# Designing a minibinder against auxin-binding protein T92-like

The target was auxin-binding protein T92-like, from Mesangiospermae.

Target sequence: MDCQWLIFLTALLFSATTDASHCANHGVDIVRNISEEGQDSYGIPGLSHTTVAGSLMHGLKEVEVWLQTIASGAATPIHRHSCEEIFVVVKGSGTLYLASNSDQNHPGTPQAYPIFTNSTFHIPVDDVHQVWNTNEQEDLQVLVVISRPPMKLFIYDDWFMPHTAAKLKFPIFWDEKCYQTRATKDEL

Starting minibinder: MPEPLFTDPAQFLEILERQAEYAVEDNDESADEFFAQMGARVPPDNAEVQRVYREFMARWRAAQ

All structures and changes in binding came from computational predictions, not from measurements.

## The binder's N-terminal loop and helix faces

Step 1 made three swaps in the binder: E to H at position 3, Q to K at position 19 and M to R at position 38. E3 had grazed the target's Q180, Q19 had hydrogen-bonded to the backbone of R148 and P149 and rested on P150, and M38 had no regular partner. The variant came out behind the starting design in the prediction. It docked differently, with H3 against the target's E176 and Y179, K19 against F170, and R38 near P171 and E176. Losing Q19's backbone bonds may have contributed.

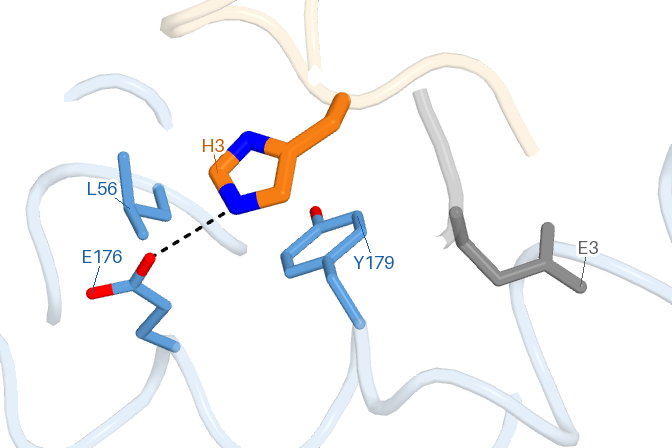
E to H at position 3 near the target's L56, E176 and Y179, with the old side chain gray, the new one orange and target residues blue. Only one of the repeated predictions is pictured each time, with dashes for its possible hydrogen bonds; the description keeps to bonds found in a majority of the models.

Step 2 swapped Q to F at position 37, where the glutamine in helix 2 had leaned on the target's F170. Predicted affinity held steady, and the starting design remained the current lead. F37 met the same ring, so an aromatic partner apparently offered no net advantage.

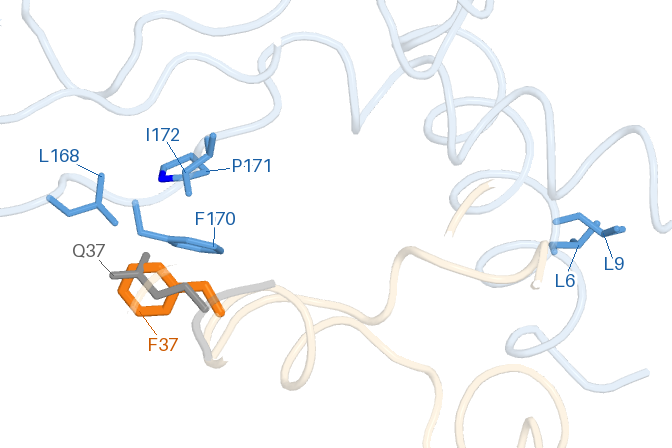
Q to F at position 37, near the target's L168, F170 and P171.

Step 3 changed E to I at position 3, the loop residue that brushed the target's Q180. This was expected to reduce affinity. Isoleucine made only glancing contacts, and the binder shifted: its P4 lost a backbone hydrogen bond to Q180, and its L5 left the target's L56 and F173. That displacement probably outweighed the new packing gained nearby.

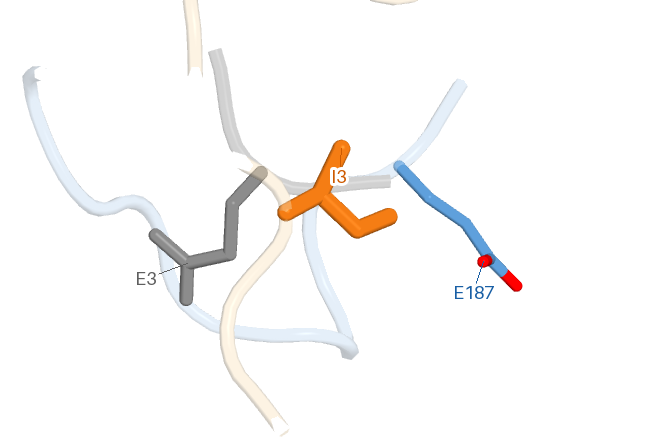
E to I at position 3, with the target's E187.

## Around the target's R148 and K152

Step 4 combined R to N at position 18, Y to W at position 22 and S to H at position 30. R18 had engaged the target's K61 and formed a salt bridge with E62, Y22 had lain against R148, and S30 against F154. The combination came out ahead in the prediction and became the current lead. N18 only skimmed K61, while W22 and H30 kept their predecessors' partners. Larger rings may have covered the target's arginine and phenylalanine better, though no swap was tested alone.

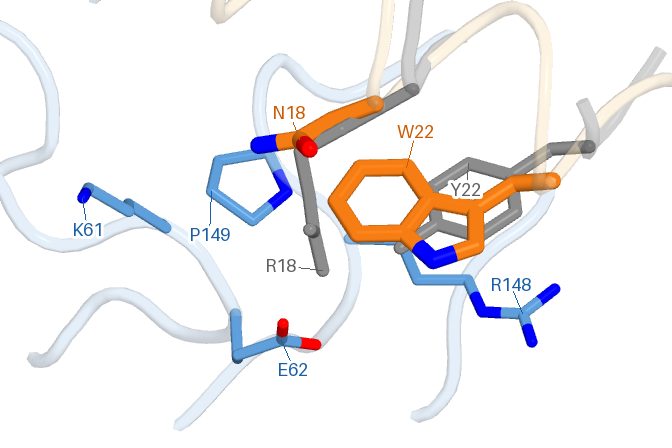
Y to W at position 22 and R to N at position 18, with the target's K61, E62, R148 and P149.

Step 5 swapped D to T at position 26, whose carboxylate had paired with the target's R148. Predicted affinity fell. Threonine hardly reached the arginine, and the likely cost was the salt bridge, which a neutral side chain cannot form.

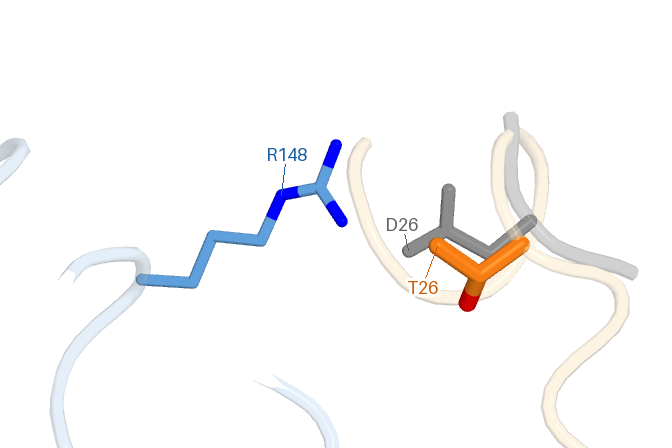
D to T at position 26, beside the target's R148.

Step 6 brought Q to N at position 11, W to F at position 22 and D to E at position 28. Q11 had hydrogen-bonded to the target's Y179, W22 had covered R148, and D28 had paired with K152. The set was predicted to diminish binding sharply. F22 stayed on R148, but N11 and E28 had no stable partners. Side-chain length probably mattered, since each kept its functional group while losing or gaining one carbon.

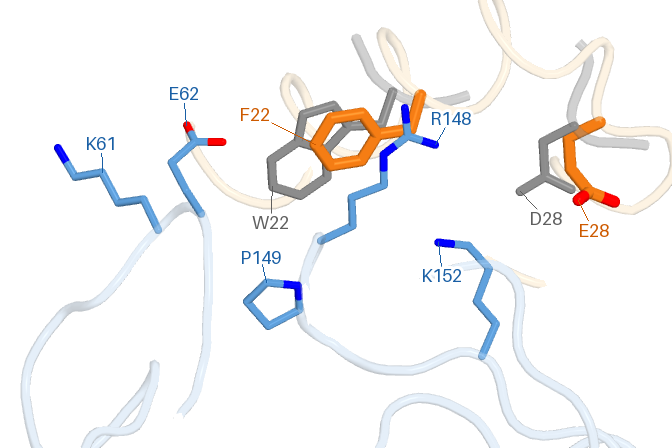
W to F at position 22 and D to E at position 28, near the target's R148, P149 and K152.

Step 7 tried F to V at position 6, N to W at position 18 and H to V at position 30. The binder's F6 had rested on the target's F173, N18 had been just within reach of K61, and H30 had met F154. This variant came out far behind in the prediction. No reliable docking emerged, so the cause stayed uncertain, though removing two rings that faced target aromatics was a plausible one.

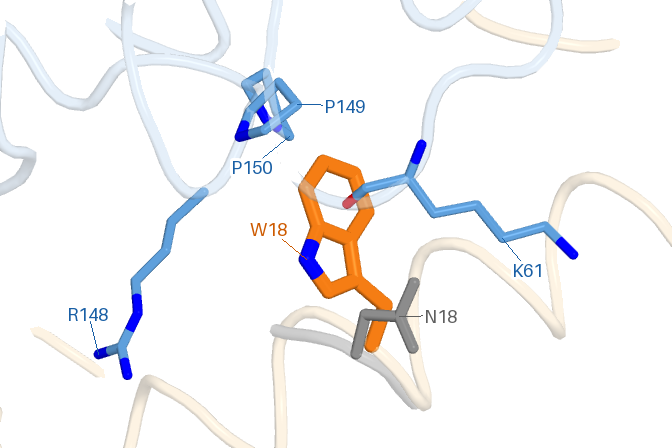
N to W at position 18, overlaid on the earlier pose near the target's K61, R148, P149 and P150.

## Helix 2 and the target's aromatic patches

Step 8 swapped F to H at position 34, where the ring had touched the target's P150, K152, F170 and P171. Predicted affinity was essentially unchanged, and the current lead stayed. Histidine kept only K152 and F170, and the binder's D28 and H30 lost their contacts with K152 and F154. The contacts did not explain why these losses cost so little.

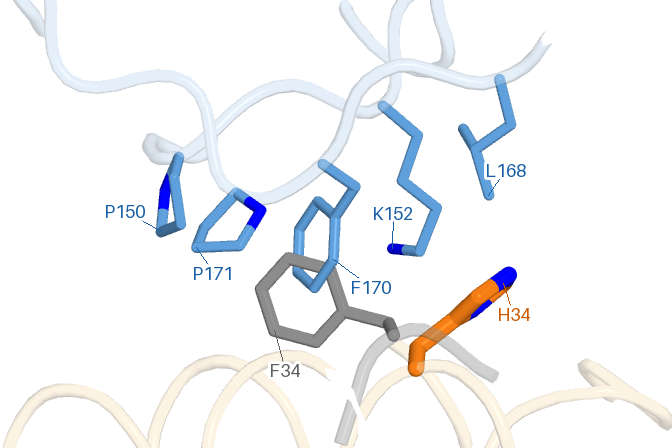
F to H at position 34, among the target's P150, K152, F170 and P171.

Step 9 made P to G at position 4, L to F at position 5 and Q to S at position 37. P4's backbone had bonded to the target's Q180, L5 had nestled among L56, F173, E176, Y179 and Q180, and Q37 had touched F170. Predicted affinity fell steeply. The binder could not be placed with confidence. Glycine may have loosened the loop, or phenylalanine may have crowded the leucine's niche.

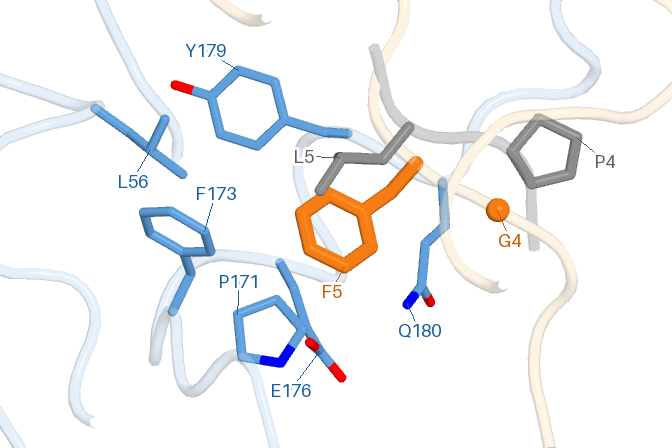
L to F at position 5 and P to G at position 4, near the target's L56, F173, E176, Y179 and Q180.

Step 10 swapped F to T at position 34, the residue lying between the target's P150, K152, F170 and P171. The swap was predicted to boost binding, and this design became the current lead. Threonine, like histidine, kept K152 and F170, while the binder's Q19 gained contact with F170 and lost its bond to the R148 backbone. The phenyl ring was evidently dispensable, and a smaller residue may have let its neighbors settle better.

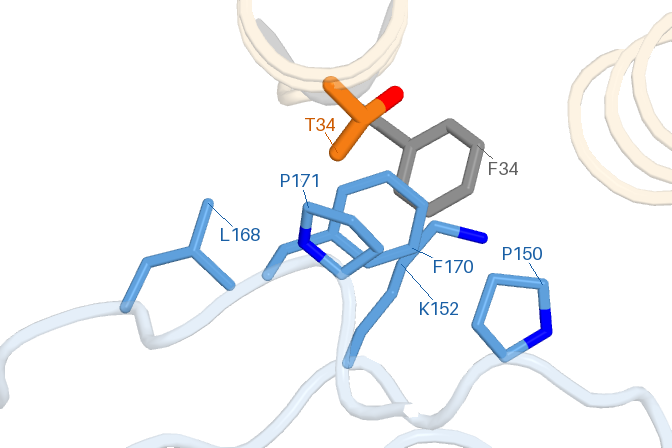
F to T at position 34, among the target's P150, K152, F170 and P171.

## Helix 1 and the loop before it

Step 11 joined E to A at position 14, E to R at position 21 and A to R at position 63. E14 had formed a salt bridge with the target's K61, while the other two had no lasting contact. Predicted affinity rose, making this the current lead. R21 paired with the target's E62, and the binder's N18 bonded to the K61 backbone; A14 and R63 had no steady partners. The new interactions plausibly outweighed the lost bridge, although the swaps could not be credited separately.

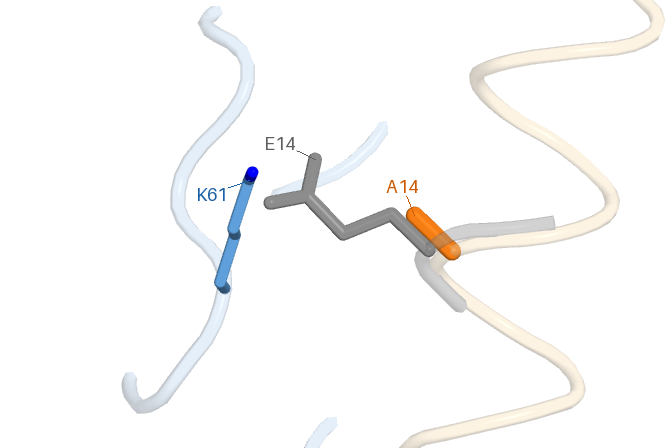
E to A at position 14, beside the target's K61.

Step 12 introduced E to Q at position 3, L to E at position 5 and D to E at position 26. E3 had grazed the target's Q180, L5 had filled the niche by L56, F173 and Y179, and D26 had paired with R148. Together they were expected to reduce affinity. Q3 bonded to the target's Y42 and Q180, and E26 reached S82, R148 and K152. However, E5 left the niche and sat near the target's similarly charged E187, while the binder's P4 lost Q180 and its Q11 lost Y179. Charging a hydrophobic anchor probably cost more than the new bonds returned.

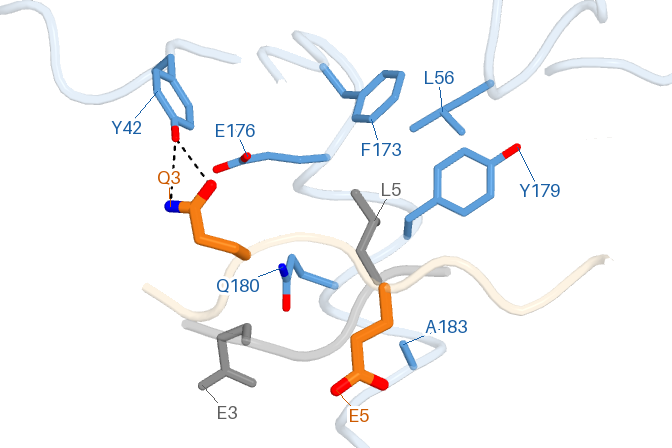
L to E at position 5 and E to Q at position 3, near the target's Y42, L56, F173, Y179 and Q180.

Step 13 made P to A at position 4, T to A at position 7 and D to L at position 8. P4 had bonded through its backbone to the target's Q180, T7 had brushed Y179 and A183, and D8 had brushed Y179. The variant came out level in the prediction and was not kept. A4 preserved the bond, A7 had no partner and L8 still only grazed Y179. A backbone bond needs no particular side chain, which may explain the tolerance.

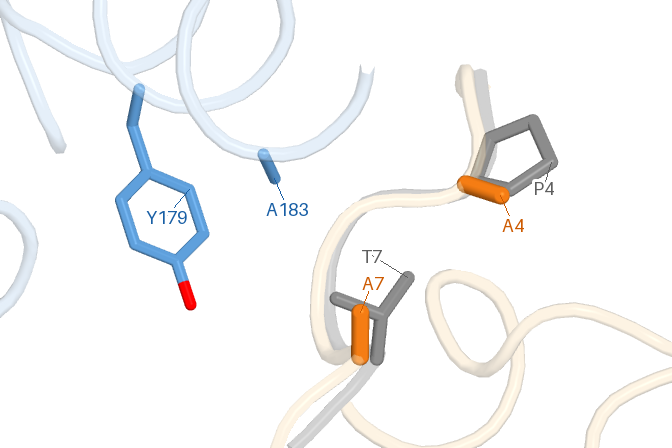
P to A at position 4 and T to A at position 7, with the target's Y179 and A183.

Step 14 combined F to H at position 6, I to V at position 15 and E to I at position 33. F6 had sat against the target's F173, I15 lightly against P150 and F173, and E33 against L168. The prediction put this variant far behind, with no trustworthy binding position. As in step 7, the binder's F6 had been replaced, which suggested, without proving, that its ring mattered.

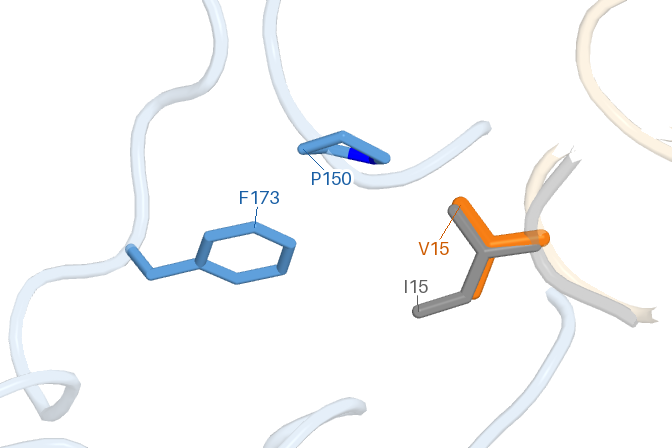
I to V at position 15, overlaid on the earlier pose near the target's P150 and F173.

Step 15 tried D to E at position 8, Q to F at position 11 and E to K at position 25. D8 had skimmed the target's Y179, Q11 had hydrogen-bonded to Y179 and the backbone of S55 and L56, and E25 had paired with R148. These swaps were predicted to diminish binding. E8 had no partner, F11 lay against the target's S55, G59 and K61, and K25 placed a positive charge beside R148. Lost hydrogen bonds and charge repulsion were both likely costs.

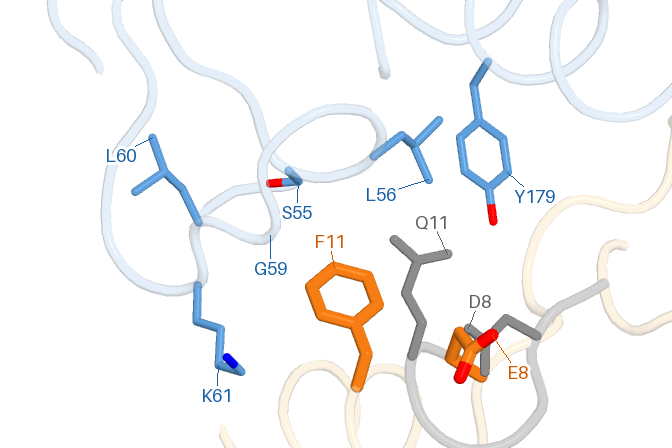
Q to F at position 11 and D to E at position 8, near the target's S55, L56, G59, K61 and Y179.

Step 16 made Q to Y at position 19, W to I at position 22 and T to Q at position 34. Q19 had bonded to the backbone of the target's P149 and P150 and touched F170, W22 had covered R148 and P149, and T34 had met K152 and F170. Predicted affinity fell. In a shifted pose, Q34 kept both partners, but Y19 retained only packing on P150, and I22 only R148. The missing backbone bonds and the smaller surface at position 22 may both have counted.

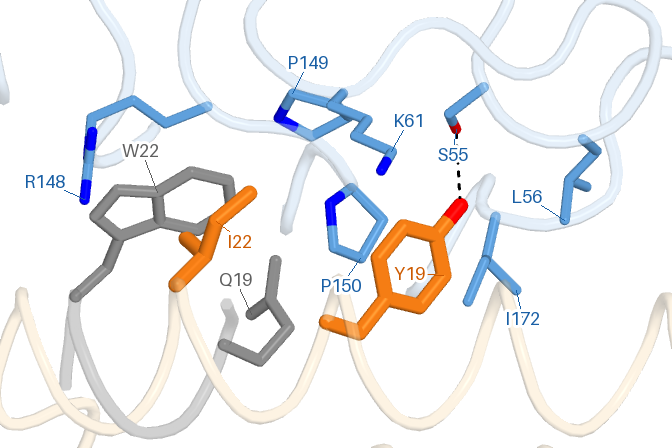
Q to Y at position 19 and W to I at position 22, near the target's R148, P149 and P150.

## What the target wants

The best design came from step 11 and carried the swaps of steps 4, 10 and 11. It came out far ahead of the start in the prediction, with a confidently modelled interface.

Final minibinder: MPEPLFTDPAQFLAILENQARWAVEDNDEHADETFAQMGARVPPDNAEVQRVYREFMARWRARQ

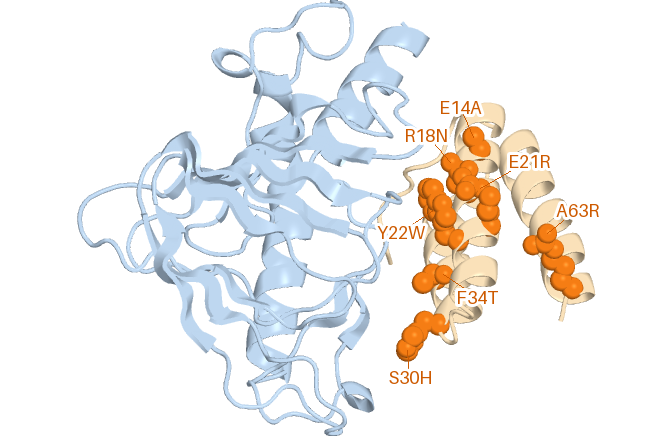
The final complex, with the target pale blue, the binder pale orange and side chains that differ from the start as orange spheres.

The predictions favored a hydrophobic anchor in the binder's loop, with L5 among the target's L56, F173 and Y179, and F6 against F173. In helix 1, they favored glutamines at positions 11 and 19 for bonding to the target's backbone, and W22 over R148 and P149. Charges were best matched: the binder's E25 and D26 to R148, D28 to K152, and R21 and R41 to E62 and E176. In helix 2, they favored a small threonine at position 34, with H30 against the target's F154; a ring at position 37 added nothing.

The predictions argued against isoleucine at position 3 and loss of the acid at position 26. Less certainly, because these swaps came in groups, they disfavored replacing L5, F6 or either helix 1 glutamine at 11 and 19, lengthening D28, or placing a positive charge beside the target's R148.